# Changing a nanobody against a BD-FAE-like protein

The surface this nanobody covered in its starting model was made mostly of loops, some rich in glycine, with helices alongside and a mix of hydrophobic, polar and acidic side chains. It belongs to a BD-FAE-like domain-containing protein from Bacteroidota. All structures and binding effects described here were computed, and only experiments could confirm them.

Target sequence: MSDVAYGPDARQKMDVYLPEGRTSGTPVVVLLHGGGFVAGDKSDIAAPSRQLSEKGYVVLNMNYRLVDTAGILQTPIVHKPSAVRITEQLQDIKLAVGVAAGKAAEWKIRVDRWAIAGHSAGATLAMLYAYTDVNADGRVKVAANWAGATDFSFQDESQFDQVDPRLVEIYYRAVGYEPVNANKLAYMAVSPYWVVSSGKGKATINIRPENNELFNMPDVSATLYEAFTNVLNSKNIPNRYIEIAGADHGFSQPGNWDKVITETDIFFREEL

Starting nanobody: EVQLVESGGGLVQAGGSLRLSCVASGIPLFDGSMAWYRQPPGNERDWVATITGSKTMYADSVKGRFTVSRDNAKNTLYLQMNSLEPEDTATYYCWDSYWSIWGQGTLVTVSS

Here is the predicted structure of the unmutated complex.
Amino acid sequence: MSDVAYGPDARQKMDVYLPEGRTSGTPVVVLLHGGGFVAGDKSDIAAPSRQLSEKGYVVLNMNYRLVDTAGILQTPIVHKPSAVRITEQLQDIKLAVGVAAGKAAEWKIRVDRWAIAGHSAGATLAMLYAYTDVNADGRVKVAANWAGATDFSFQDESQFDQVDPRLVEIYYRAVGYEPVNANKLAYMAVSPYWVVSSGKGKATINIRPENNELFNMPDVSATLYEAFTNVLNSKNIPNRYIEIAGADHGFSQPGNWDKVITETDIFFREEL
Amino acid sequence: EVQLVESGGGLVQAGGSLRLSCVASGIPLFDGSMAWYRQPPGNERDWVATITGSKTMYADSVKGRFTVSRDNAKNTLYLQMNSLEPEDTATYYCWDSYWSIWGQGTLVTVSS
Repeated sequence: MSDVAYGPDARQKMDVYLPEGRTSGTPVVVLLHGGGFVAGDKSDIAAPSRQLSEKGYVVLNMNYRLVDTAGILQTPIVHKPSAVRITEQLQDIKLAVGVAAGKAAEWKIRVDRWAIAGHSAGATLAMLYAYTDVNADGRVKVAANWAGATDFSFQDESQFDQVDPRLVEIYYRAVGYEPVNANKLAYMAVSPYWVVSSGKGKATINIRPENNELFNMPDVSATLYEAFTNVLNSKNIPNRYIEIAGADHGFSQPGNWDKVITETDIFFREEL
Repeated sequence: EVQLVESGGGLVQAGGSLRLSCVASGIPLFDGSMAWYRQPPGNERDWVATITGSKTMYADSVKGRFTVSRDNAKNTLYLQMNSLEPEDTATYYCWDSYWSIWGQGTLVTVSS
């Protein structure tokens, strides 16, 4: 089913994949596209959605409202808040989950123990939804992180002097707080690493491309994924870390999405 | 609105040439990996070419005929397609790794 509305905004729509032969025990996966919180569309992950549906999942491949980029390409860069932040994007996930949960009997889907997955920025949103109070009824039990950033924090605001100022503006608009030392906690709050460190978390599979081209921000380094794995382990949270040999950030080489989906399915079946 | 927009597609006779462009709007392009893909009618999306920094890579089926390049000052990725064959008929998509986004595609039809 295409473009199922979950809210009044034109982007508050989802594609619903209902596999044949589904039952009240059929697992549900919410899927989130990437695009740096400012871009992207559910069509970008339509193929992963079909692959999961072929594995017997009900898939909710959703769009979400995007962080405003007006004026970012101007000289000087326009500095302004965005009405849509990561907070509003998490509320969009909550609305989509609510609409789908209200259809559980009609769609013949499982009423509890759902999964959530995302690619890139969508992976960050997936983990933040699963781990925090927006997942209020605890329905989402497991997350898949496909090449997403886990740590947006900084030790000192001067670190942003080395970052493209257009990207700094995007992070300001996405987080909703100036990237200065007084606001470190706001950046930790949108970092899955620090959310887990604070004692919140859900079972998570982390899948990292070996040849990640994203070079400074968002940080998708092996070192950061190892640190995230370590904090999950220290909190006794079930997890798995897979590196896909030869893959770029998009897992775009032949066979790479097959591996990503296979490993995700194995982990979801263990944890749902 | 943030998007990648391809252009330059169209109908061309076998042996001809086309130059595709992919322009980013609303976001800057960086020196990471960008790629061209194509989806022949009724088929899956196939990789065509990748540029990472100054390094280029090509699928065997297009090597020597296609050239990928970019101009970050113009926020544009290019695909020069020479010696076109009917099997090159497809919708061509650009992809940017930094932002993890796809363009909407431009149709190339190569007639015999």

Numbering runs sequentially along each chain, with no antibody scheme. Each design was compared with the parent sequence, meaning the best one up to that point.

## S97K

The binder's Ser97, in CDR3, only grazed the target's Glu213, Leu214 and His249. Lysine here was predicted to destabilize the complex, and no reliable binding arrangement emerged. Its long, charged side chain may have lacked room, despite the acidic neighbor.

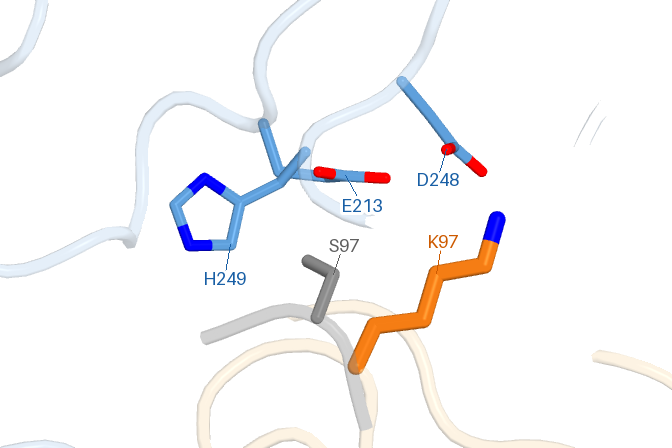
S97K near Glu213, Asp248 and His249, with the old side chain gray, the new one orange and target residues blue. Dashes in these pictures mark polar contacts in a single prediction; the discussion ignores those that don't recur across predictions.

## S97A and Y98F

This design paired alanine at position 97 with a change to the binder's Tyr98, which lay against the target's Leu167, Leu214 and Met217 and hydrogen-bonded to the Met217 backbone. Together they were predicted to stabilize the complex, and both entered the parent sequence.

The nanobody shifted. Ala97 settled against the target's His249, while Phe98 met Gly36, Leu167, Leu214 and Phe215 and formed a backbone hydrogen bond with Gly36. Elsewhere, the binder's Trp47 reached Ser252 and Gln253 and its Thr50 bonded to Asp248, though its Ser100 lost hydrogen bonds to Ser120 and His249. Shedding hydroxyl groups may have suited these largely nonpolar surroundings, but neither change can be credited alone.

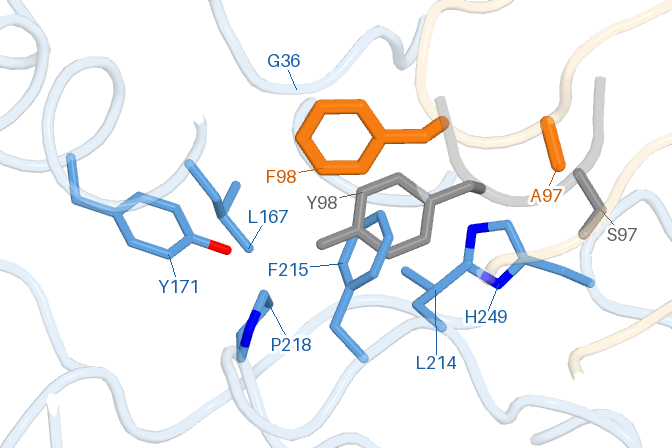
Y98F and S97A with the target's Gly36, Leu167, Leu214, Phe215 and His249.

## G32R and S100D

Gly32 in CDR1 lightly brushed the target's Glu213, Leu214 and Phe215, while Ser100 in CDR3 rested on its Gly34. The pair of changes was predicted to destabilize the complex severely, leaving its geometry uncertain. Arginine could have crowded the space around glycine, or aspartate could have been repelled by the target's nearby Asp44.

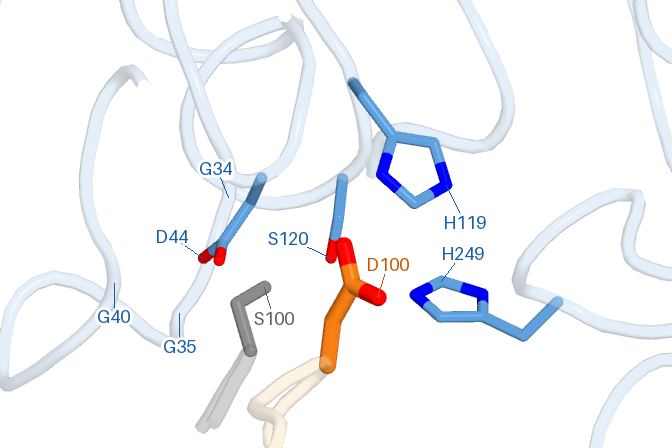
S100D near the target's Gly34, Gly35, Gly40 and Asp44.

## L29W and M57Y

The binder's Leu29 had no consistent target contact, and Met57 in CDR2 skimmed the target's Asn211, Gly246, Asp248 and Gln253. A large destabilization was predicted for this design, which could not be placed with confidence. Either bulky ring might have been responsible.

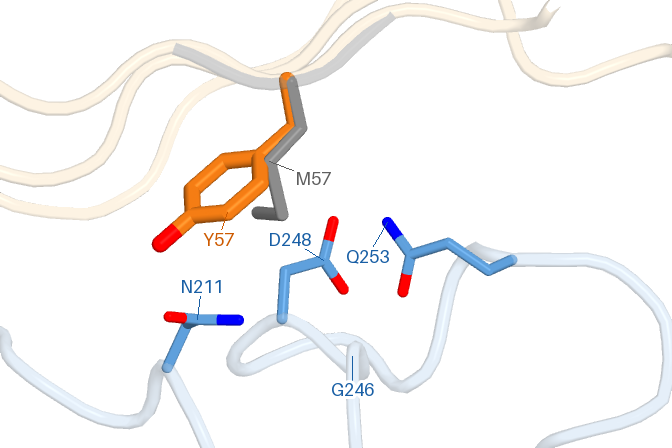
M57Y laid onto the earlier design's pose, beside the target's Asn211, Gly246, Asp248 and Gln253.

## I27G and S100P

Here the changes fell on the binder's Ile27, in faint contact with the target's Leu73, and Ser100, against its Gly34. They were predicted to destabilize the complex greatly, and no dependable model resulted. Glycine loosens a backbone, whereas proline restricts it and removes a hydrogen-bond donor, so either loop could have lost its shape.

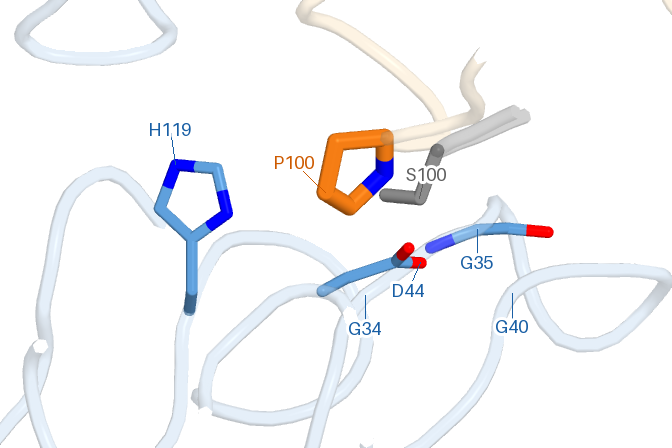
S100P with the target's Gly34, Gly35, Gly40 and Asp44.

## I27E and F98R

Charges replaced the binder's Ile27, near the target's Leu73, and Phe98, which nestled among Gly36, Leu167, Leu214 and Phe215. The prediction was a far less stable complex with no clear docking position. Burying arginine in that hydrophobic patch would plausibly be costly, although the glutamate may have contributed.

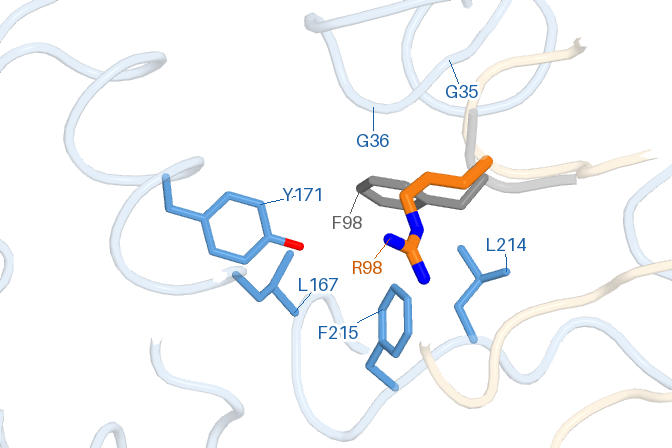
F98R laid onto the earlier design's pose, among the target's Gly36, Leu167, Leu214 and Phe215.

## I101F

Ile101 in CDR3 made only glancing contact with the target's Ala39 and Gly40. Phenylalanine was predicted to destabilize the complex, and the binder's placement became uncertain. A rigid ring may have fitted poorly so close to the target's backbone.

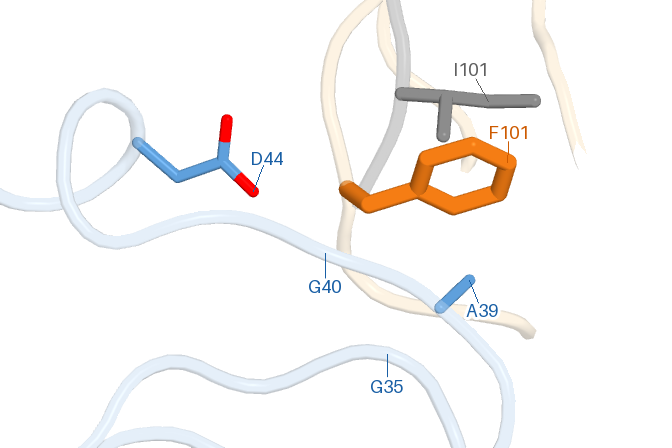
I101F beside the target's Ala39, Gly40 and Asp44.

## S33R

Ser33 in CDR1 sat just within reach of the target's Glu213, Asp248 and His249. With arginine, the complex was predicted to lose stability and had no convincing arrangement. As with Lys97, nearby acids were not enough to favor a positive charge, perhaps because space was short.

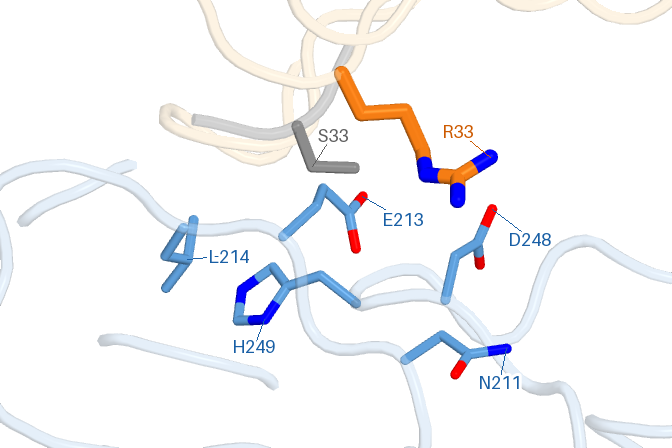
S33R near the target's Glu213, Asp248 and His249.

## G26P

The binder's Gly26 lay at the interface's edge, grazing the target's Thr69 and Leu73. Proline was predicted to destabilize the complex sharply, and the fit was left unresolved. Such light contacts do not explain the loss, but CDR1 may have needed backbone angles that proline cannot adopt.

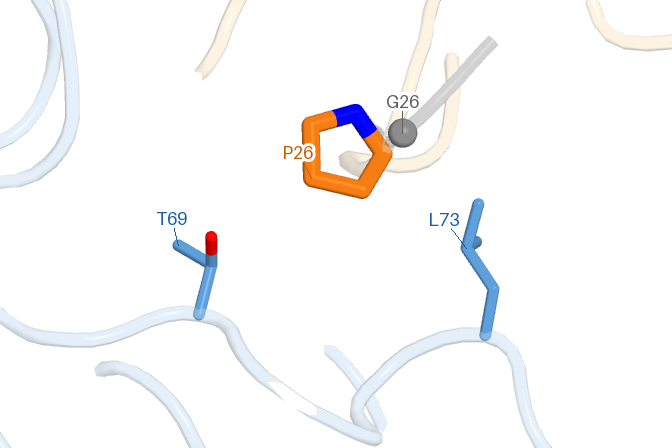
G26P next to the target's Thr69 and Leu73.

## W99F

Trp99 in CDR3 leaned on the target's Val38, Ala39 and Ile170. Phenylalanine was predicted to stabilize the complex and joined the parent sequence. It stayed against Val38 and Ala39 and added a backbone hydrogen bond with Gly40. The smaller ring probably preserved hydrophobic contact while letting the two backbones line up.

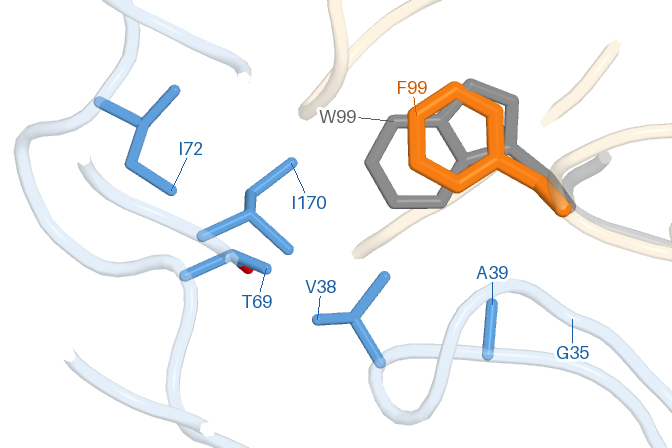
W99F with the target's Val38, Ala39 and Ile170.

## K55L

Lys55 in CDR2 formed a hydrogen bond with the target's Asn211. For leucine, the prediction was a strongly destabilized complex, with no trustworthy binding mode. Leucine's side chain cannot make that bond, which suggests that a polar group mattered here.

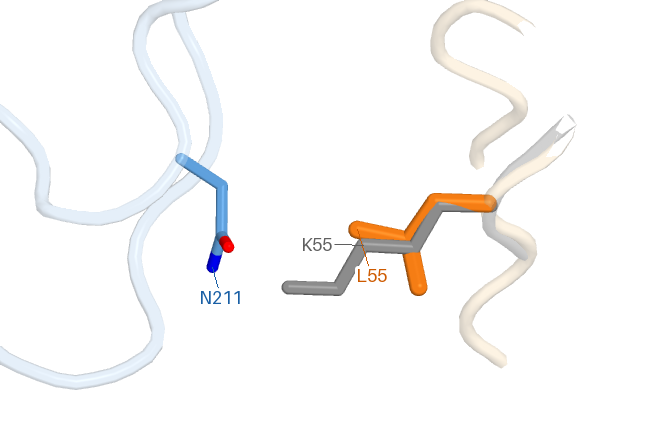
K55L laid onto the earlier design's pose, beside the target's Asn211.

## I27Q

This design changed only the binder's Ile27, still marginally in contact with the target's Leu73. It was predicted to destabilize the complex. Yet Gln27 rested against Leu73, and the binder's Ser100 gained a hydrogen bond to the target's Asp44, so the contacts do not explain the result. Isoleucine may have supported CDR1 from within, consistent with the earlier designs containing glycine or glutamate here.

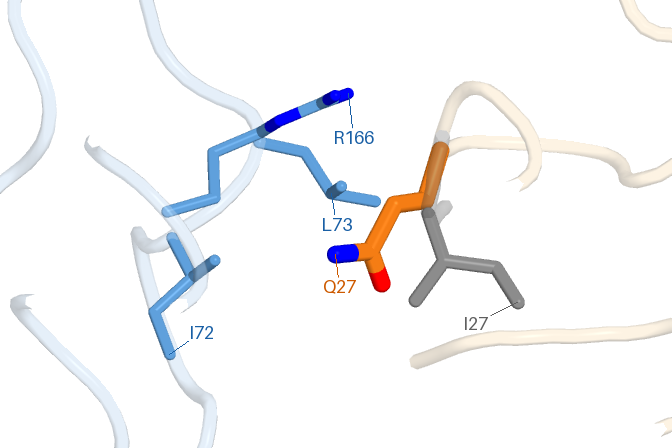
I27Q near the target's Ile72, Leu73 and Arg166, with the old binder laid onto the new pose.

## F98L

The binder's Phe98 pressed against the target's Gly36, Leu167 and Phe215 and shared a backbone hydrogen bond with Gly36. Swapping it for leucine was predicted to destabilize the complex. Leu98 touched Leu214 and Phe215 but lost Gly36 and Leu167, and the neighboring Phe99 lost its Ala39 contact and Gly40 bond. Hydrophobicity alone seemed insufficient: the ring probably held this stretch of CDR3 in position.

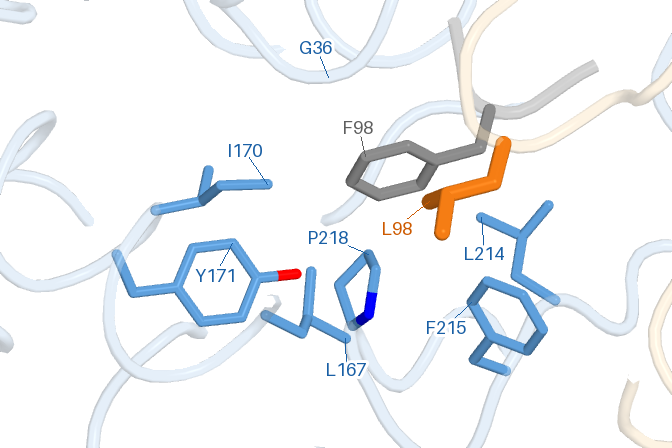
F98L among the target's Gly36, Leu167, Leu214 and Phe215.

## M57Q

The binder's Met57 now lay against the target's Asn211 and Asp248. A more stable complex was predicted with glutamine, which was carried into the parent sequence. Gln57 hydrogen-bonded to the backbone of the target's Gly246. The binder's Ser33 also gained a backbone hydrogen bond to Glu213, and its Thr52 reached Leu214. A slender, flexible amide likely suited this polar patch better than methionine or the bulky tyrosine tried alongside L29W.

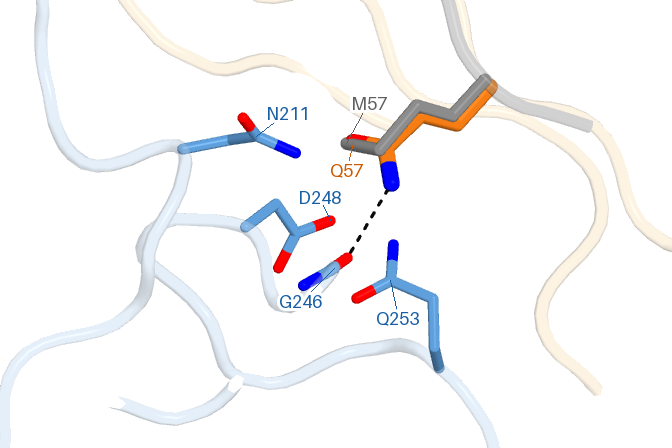
M57Q with the target's Asn211, Gly246, Asp248 and Gln253.

## T52V

Thr52 in CDR2 sat against the target's Leu214. Valine, though similar in shape, was predicted to destabilize the complex. Val52 contacted Glu213 instead, and the binder's Ser33 lost its bond to that residue. Threonine's hydroxyl may have helped align the loops beside this acidic side chain.

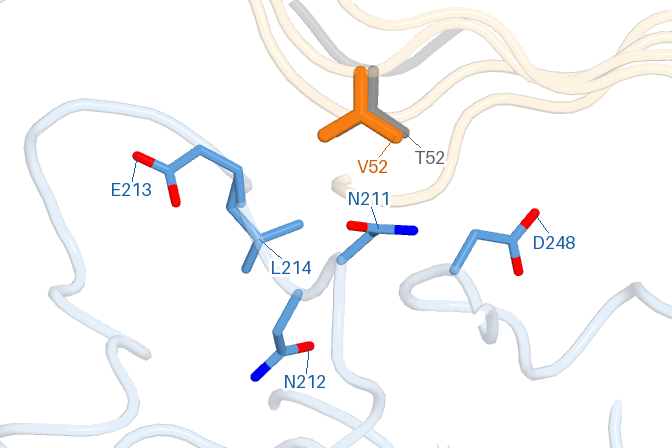
T52V beside the target's Glu213 and Leu214.

## What this target wants from a binder

The best design carried M57Q, S97A, Y98F and W99F. It was predicted to form a far more stable complex than the starting nanobody, with moderate confidence in the modelled interface.

Final nanobody: EVQLVESGGGLVQAGGSLRLSCVASGIPLFDGSMAWYRQPPGNERDWVATITGSKTQYADSVKGRFTVSRDNAKNTLYLQMNSLEPEDTATYYCWDAFFSIWGQGTLVTVSS

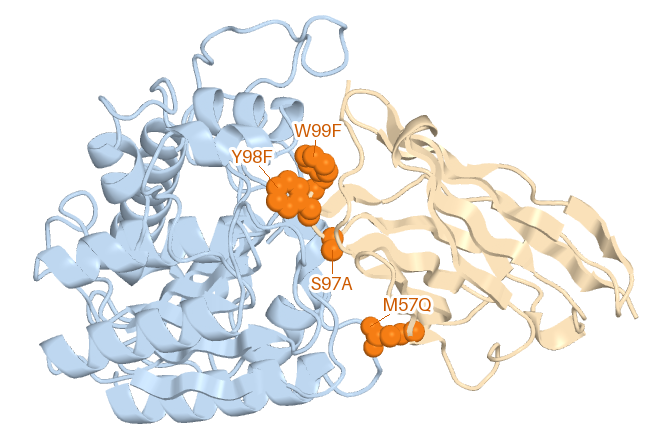
The whole final complex, with the target pale blue, the binder pale orange and side chains that differ from the start as orange spheres.

The predictions favored a hydrophobic CDR3 core: a small residue at 97 against the target's His249, phenylalanine at 98 against Leu167 and Phe215, and phenylalanine at 99 against Val38, Ala39 and Ile170. Both phenylalanines also made backbone hydrogen bonds to the target's glycine-rich loop. The binder's Pro28, Phe30, Trp47 and Trp95 added packing, although they were never varied.

Around that core, the predictions favored polar side chains in CDR2, namely Thr52, Lys55 and Gln57. In the final model, the binder's Tyr37 and Thr50 hydrogen-bonded to the target's Ser252 and Asp248, respectively, and its Ser100 and Trp102 to Asp44.

The predictions argued against long positive side chains at binder positions 33 and 97, leucine at 98, phenylalanine at 101, and nonpolar replacements at 52 and 55. They also favored keeping Gly26 and Ile27, whose light contact with the target did not make them safe to change.